# Design review: a minibinder for a GldM N-terminal domain protein

The target is gliding motility-associated protein GldM N-terminal domain-containing protein.

Target sequence: MKKLFFLFAIIATLTSCQKTKDDLAVDFIKKSLRLMNNAGEEATIVSYGPLVPAQLKFEETEKGMQLKDEIDKINKEVSEDLKFLKQWAGIANIETDLDKVQSKIKLAHQLEDSLQAESLHFTYDTSMVMKPVVIKRNEGGIQITDTAYYFFDKTVTQLKGIKGKKNGTYQYFDFKTTYQRLTAPK

Starting binder: SQESLISFLIRQLEELIKKDPENKPEYEGLIKVLRRIRASGKDASGDLRDILIRVAFSVAAVD

The two are predicted to dock like this:
């Protein structure tokens, strides 16, 4: 009787005194968005997803985005070059120009292979947790509703980065890497 | 306006230096970046938003 009552009191005390990791994440996100709104952002939280283990793809990183953008640029150039050469086929000698297009195609394939290899060997801190947040915001006068992912250490004491949608594509902002880029000598 | 955002961010970073002196070098580094952007007069909306997000989380952490 006395031991059971004492144990119940200990359990009740512990549960009433602790914030969950989810509560900490929500508090962090709300405070952060409040400051951003004071700075002139127009962001409203629509809903929260569950706090889950972090998920990050190489293609979502700054390096992955740069590599993907390079591949896309080359493929666009190839498409435009082929369209141009089709117009002149039979009128001019296009052999040298066609060889240049083939070289671009080969380079794009090499970069695609590199992207795939980097994606297979990509590692990140898997002890991180992430919180999805559906946010209604204004971007260039247009109202947008999409999900942002807030990344924390496993104890939810530090923000590690944010994954957000920009021009239809998710991009991860690592605060350490972003700081190094911003403060690098110019 | 970009000028008013820069001024706001510098004020927030100066308060962070007082409240969180352990990270003073990081905050001073960001102030230098903001001053450089202001002096250049170039549109840096992307970089300013990145700084705003970083500052907002530091402010949320120090309460």

All structures and outcomes described here were computed, not measured, and real binding may differ.

## 1. Arg36Lys, Asp50Gln, Leu52Lys, Phe57Leu

The starting binder was the first parent, meaning the best design so far. Its Arg36 hydrogen-bonded to the target's Leu182 backbone, Asp50 formed a salt bridge with target Arg181, Leu52 covered target Met36 and Ala39, and Phe57 lay against target Phe28 and Leu159. In the prediction, the swaps appeared to impair binding severely. The variant could not be placed reliably, so the cause stayed unknown and the parent was kept.

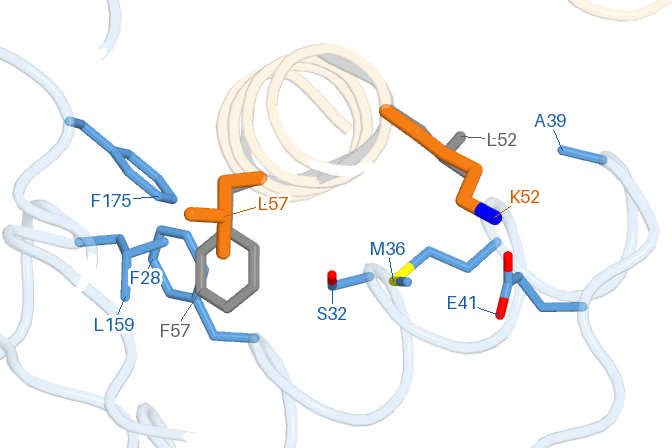
Phe57Leu and Leu52Lys overlaid on the parent's pose near target Phe28, Met36 and Leu159, with old side chains gray, new ones orange and target residues blue. Only one of the repeated predictions is pictured each time, with dashes for its possible hydrogen bonds; the description keeps to bonds found in a majority of the models.

## 2. Val33Met, Phe57Trp, Ala60Gly, Asp63Glu

Val33 touched target Leu182 and Thr183, while Phe57, Ala60 and Asp63 lined the region around target Phe28 and Lys31. The variant was predicted to be a much weaker binder and was dropped. No trustworthy pose emerged, though glycine may have loosened the third helix.

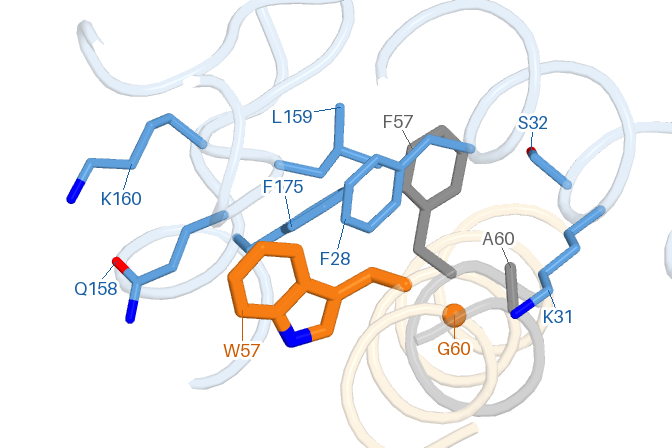
Phe57Trp and Ala60Gly near target Phe28, Lys31 and Leu159.

## 3. Arg54Ile

Arg54, in the third helix, rested on target Phe175. The predicted effect of Arg54Ile on affinity was strongly beneficial, making this the new parent. Ile54 met target Phe173 and Tyr179, and binder Ala56 gained contact with target Met36. A compact, uncharged side chain probably suited this aromatic patch better than a long, charged one.

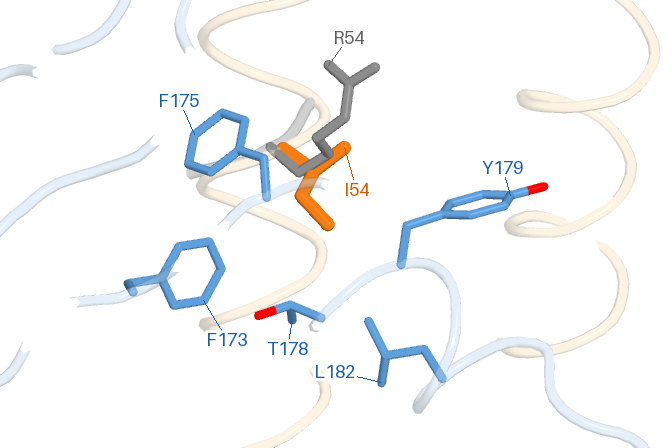
Arg54Ile among target Phe173, Phe175 and Tyr179.

## 4. Val33Ile, Arg49Ala, Ile54Tyr, Ala56Gly

Val33 touched target Thr183, Arg49 paired with target Glu41, Ile54 met target Phe173 and Tyr179, and Ala56 nestled against target Ser32, Leu35 and Met36. For modelled binding, the swaps were very harmful, and the parent stayed. The salt bridge vanished, Tyr54 kept only target Tyr179, and Ile33 and Gly56 merely grazed the surface. Any of these losses could have contributed.

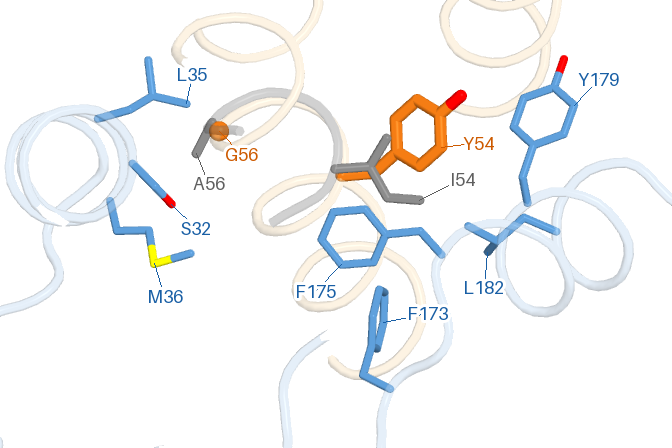
Ile54Tyr and Ala56Gly near target Ser32, Leu35 and Tyr179.

## 5. Leu5Tyr, Leu52Gln, Ala56Ile, Phe57Leu

Leu5 grazed target Ala39, Leu52 and Ala56 flanked target Met36, and Phe57 reached target Leu159, Ile162 and Phe175. When these swaps entered the parent, predicted binding was greatly weakened, so none was kept. Tyr5 settled on target Ala39, but the pose shifted and binder Phe8 and Gln12 left target Leu35. Ile56 may have been too bulky, though it was not tested alone.

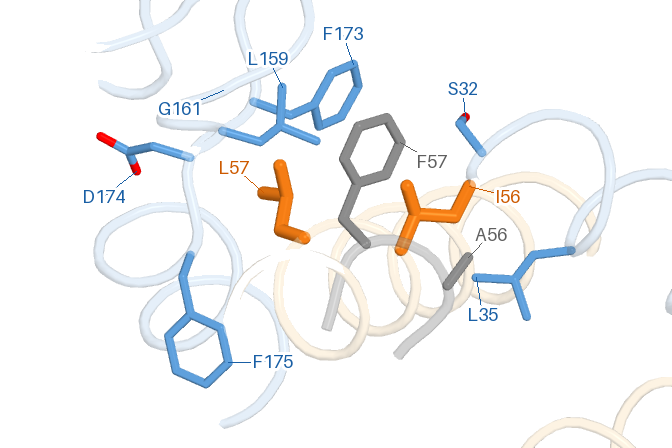
Phe57Leu and Ala56Ile near target Ser32, Leu35 and Leu159.

## 6. Gln12Asn, Gly29Ala, Ile54Thr, Ser58Met

Gln12 touched target Leu35, Gly29 grazed target Tyr179 and Thr183, Ile54 met target Phe173 and Tyr179, and Ser58 had no stable partner. In this binder, the swaps boosted predicted binding, and all four passed into the new parent. Thr54 and Met58 both lay against target Phe175 and Tyr179, Ala29 reached target Thr183, and Asn12 largely withdrew. Fuller coverage of that target helix was a plausible reason, but no swap could be credited individually.

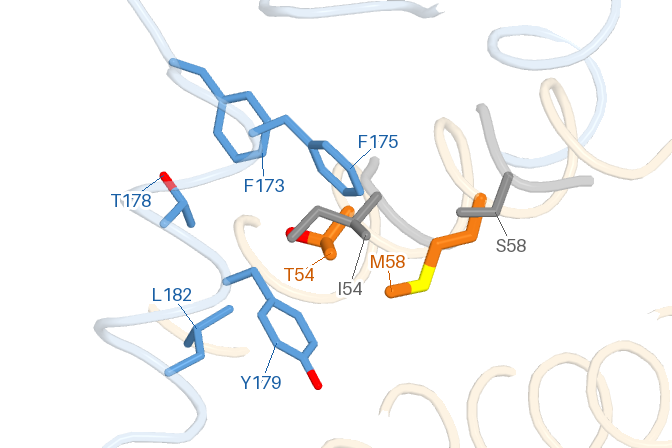
Ile54Thr and Ser58Met beside target Phe175 and Tyr179.

## 7. Glu26Phe

Glu26, in the second helix, leaned on target Tyr179 and shared a backbone hydrogen bond with it. Glu26Phe appeared to impair predicted binding badly and was discarded. With no dependable pose, there were no contacts to explain why.

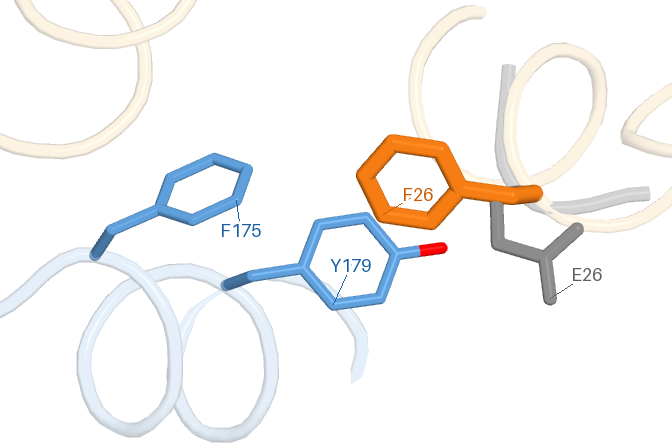
Glu26Phe overlaid on the parent's pose near target Phe175 and Tyr179.

## 8. Phe57Gly

Phe57 lay across target Leu159, Gly161, Ile162, Phe173 and Phe175. Phe57Gly was predicted to be about as effective a binder as the parent, which was retained. Gly57 made only glancing contact, while binder Asp50 picked up target Phe173 and binder Ile53 picked up target Phe175. That may have compensated; the ring was evidently dispensable in this model.

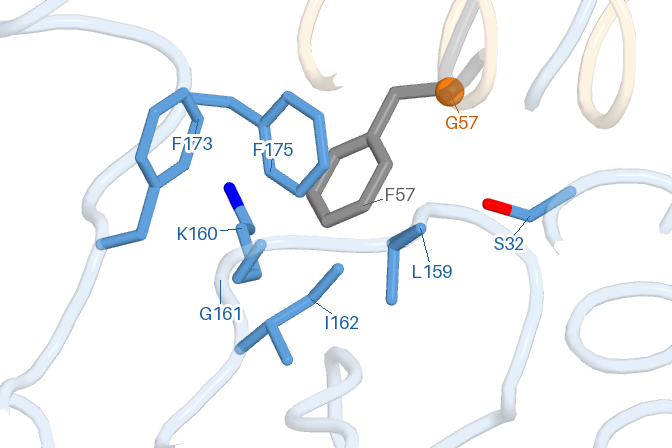
Phe57Gly near target Leu159, Ile162 and Phe175.

## 9. Asp63Asn

The terminal Asp63 touched target Lys31 and shared a backbone hydrogen bond with it. No appreciable effect on affinity was expected from Asp63Asn, and the parent stood. Asn63 kept the hydrogen bond, which needs no side-chain charge.

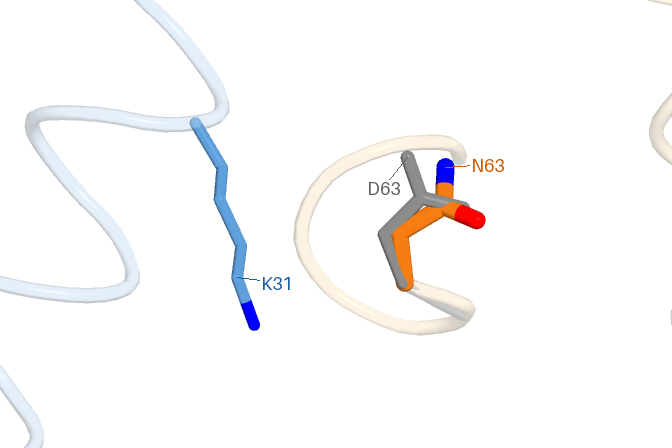
Asp63Asn beside target Lys31.

## 10. Ser4Glu, Asp50Asn, Leu52Lys, Phe57Ile

Ser4 had no lasting contact, Asp50 paired with target Arg181, Leu52 covered target Met36 and Ala39, and Phe57 lay by target Leu159 and Ile162. For predicted binding, the swaps were inconsequential and were not adopted. Both binder Asp47 and position 50 lost their salt bridges to target Arg181, but Lys52 formed one with target Glu41 while preserving leucine's packing. Ile57 kept most of the ring's partners, and Glu4 stayed free. Gains and losses may have cancelled.

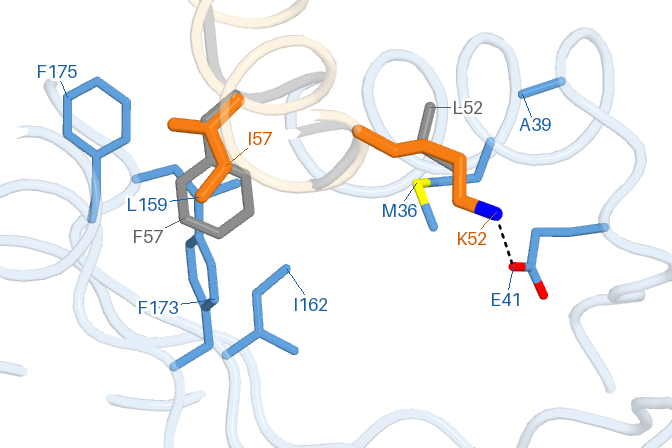
Phe57Ile and Leu52Lys near target Met36, Glu41 and Ile162.

## 11. Arg36Glu

Arg36 sat close to the like charge of target Lys186. With Arg36Glu introduced, computed binding was essentially unchanged, as was the parent. Glu36 only brushed that lysine and formed no salt bridge, suggesting that charge mattered little at this edge.

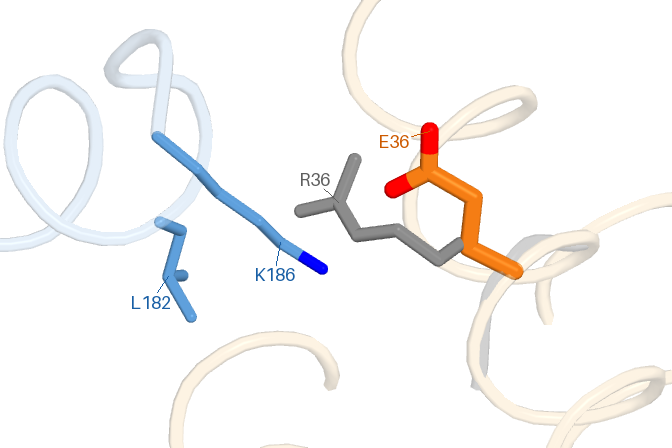
Arg36Glu near target Leu182 and Lys186.

## 12. Leu52Met

Leu52 covered target Met36 and Ala39. Leu52Met did not alter predicted binding appreciably and was not carried forward. Met52 kept both partners and also reached target Glu41, apparently doing much the same job.

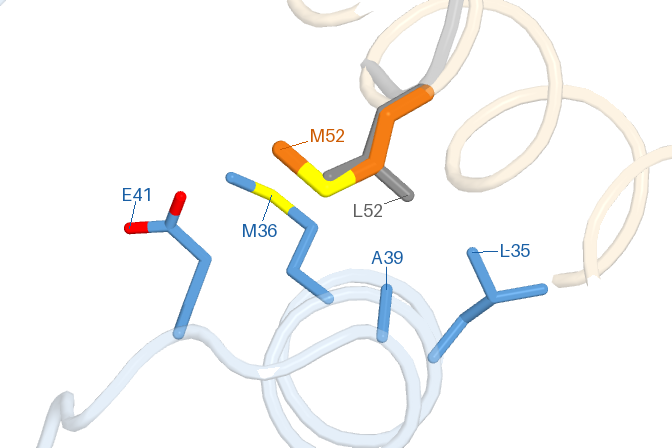
Leu52Met beside target Met36, Ala39 and Glu41.

## 13. Asp47Ala

Asp47 formed a salt bridge with target Arg181 and touched target Leu182. Asp47Ala appeared to have almost no effect on modelled binding, so the parent remained. Ala47 lost the bridge and only skimmed the leucine. Exposed ion pairs often contribute little because water competes for both charges.

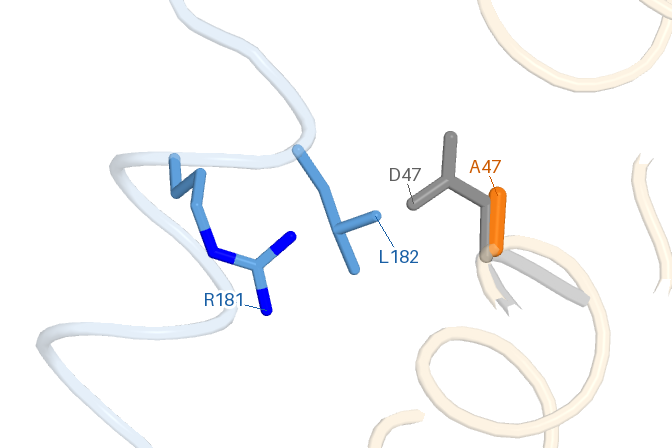
Asp47Ala near target Arg181 and Leu182.

## 14. Val33Thr, Arg36Lys, Leu52Phe, Phe57Leu

Val33 touched target Thr183, Arg36 neighbored target Lys186, Leu52 covered target Met36 and Ala39, and Phe57 lay by target Leu159. The variant was a far weaker predicted binder than the parent and was set aside. Thr33 hydrogen-bonded to the target's Leu182 backbone, Leu57 reached target Phe28, and Phe52 added target Leu35. However, binder Arg49 lost target Glu41, Ile53 lost target Met36, and Ala56 lost target Ser32. The ring at 52 may have disturbed the third helix's seating, but it was not isolated.

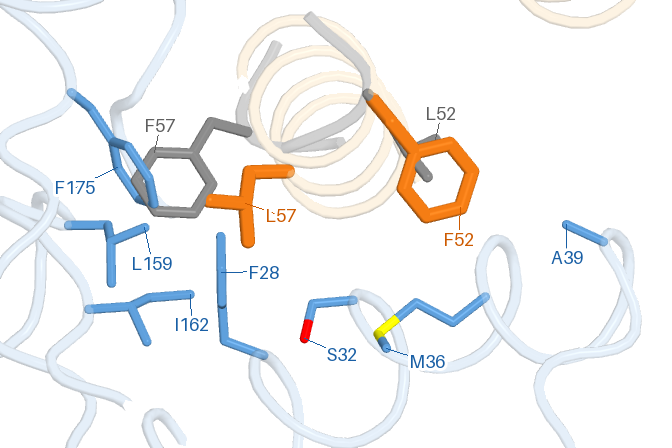
Phe57Leu and Leu52Phe near target Phe28, Met36 and Ala39.

## 15. Leu30Ala

Leu30, in the second helix, rested against target Tyr179 and Thr183. The expected effect of Leu30Ala on affinity was strongly detrimental, and leucine stayed. Ala30 no longer held the target, and binder Ala56 lost target Met36. Leucine probably supplied nonpolar packing that a methyl group was too short to provide.

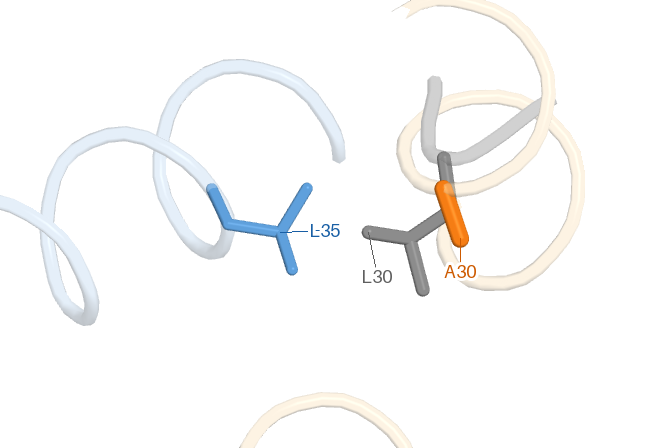
Leu30Ala, with the parent overlaid on the variant's pose and target Leu35 drawn.

## 16. Ala56Phe

Ala56 fitted against target Ser32, Leu35 and Met36. For predicted binding, Ala56Phe was very harmful, and it was rejected. Phe56 gained target Lys31, Leu159 and Ile162, but it and binder Ile53 both lost target Met36, and binder Val55 lost target Leu35. Despite its new contacts, the ring likely kept the two helices from sitting closely together.

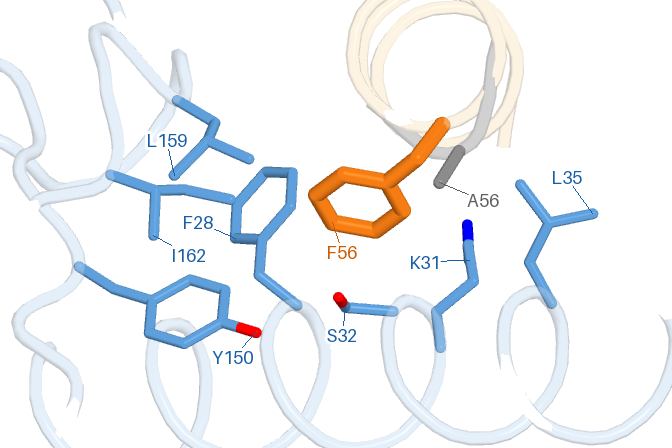
Ala56Phe among target Lys31, Ser32, Leu35 and Leu159.

## 17. Glu26Tyr, Leu52Ala, Ile53Met, Ala56Ser

Glu26 leaned on target Tyr179, while Leu52, Ile53 and Ala56 surrounded target Met36. These swaps left predicted binding about the same, and the parent was kept. Ser56 preserved alanine's contacts and hydrogen-bonded to target Ser32, consistent with a site for small residues. Ala52 lost target Ala39, whereas Met53 gained target Ile162. Tyr26 retained the backbone hydrogen bond, so aromatic bulk alone seemed not to explain step 7.

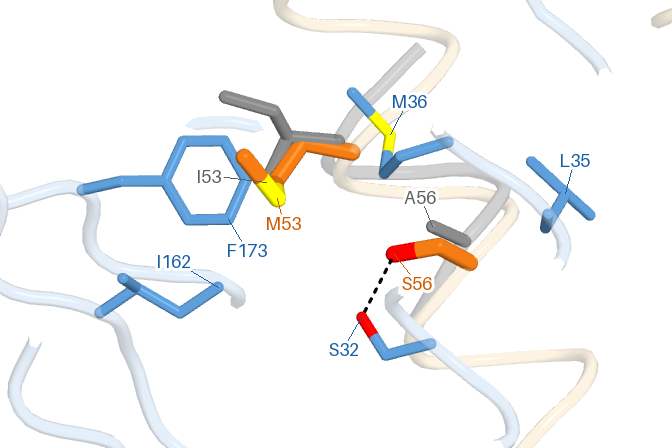
Ala56Ser and Ile53Met near target Ser32, Met36 and Ile162.

## 18. Leu30Trp, Val33Ile, Arg36Lys, Phe57His

Leu30 and Val33 shared target Thr183, Arg36 neighbored target Lys186, and Phe57 spanned target Leu159 to Phe175. In this binder, the swaps sharply reduced predicted binding and were not kept. His57 hydrogen-bonded to the target's Leu159 backbone, and Ile33 added target Leu182. Trp30 and binder Ala29 lost target Thr183, and binder Glu26 lost its hydrogen bond. Crowding along the second helix was a possible cause, though no swap was isolated.

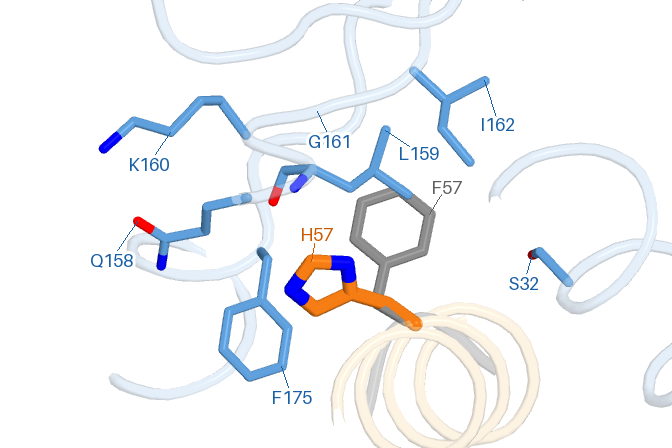
Phe57His near target Leu159, Ile162 and Phe175.

## What the target wants

The best design came from step 6. It differed from the start by Gln12Asn, Gly29Ala, Arg54Thr and Ser58Met, and was predicted to bind far better, with a confidently modelled interface.

Final binder: SQESLISFLIRNLEELIKKDPENKPEYEALIKVLRRIRASGKDASGDLRDILITVAFMVAAVD

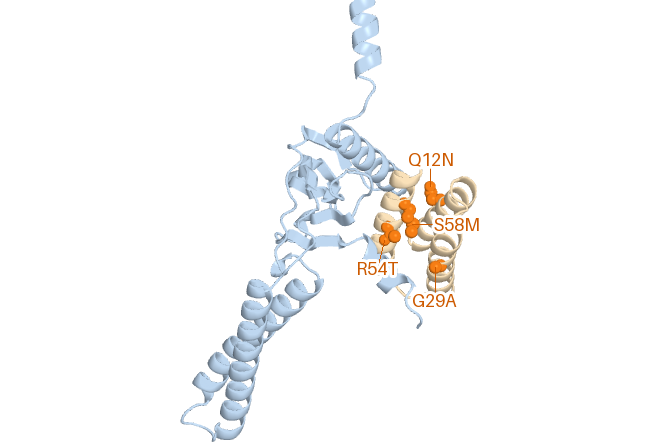
The final complex, with the target pale blue, the binder pale orange and side chains that differ from the start as orange spheres.

The predictions favored close packing on two target patches. Against target Phe175, Tyr179 and Thr183, they favored leucine at binder position 30 and a compact, uncharged isoleucine or threonine at 54, the latter accompanied by Ala29 and Met58. Against target Ser32, Leu35 and Met36, they favored alanine at binder position 56, with serine tolerated in combination. Binder Phe8 and Ile53 also covered this second patch but were never changed alone.

Binder position 52 accepted methionine and, in combination, lysine or alanine. Charges at 36, 47 and 63 mattered little individually, and 57 tolerated even glycine.

The clearest swaps to avoid were Leu30Ala, Ala56Phe and Glu26Phe, along with a return to Arg54. Every variant that replaced Val33 or carried Arg36Lys or Phe57Leu was also predicted to bind far worse, but always with other swaps present, so these remained suspects only.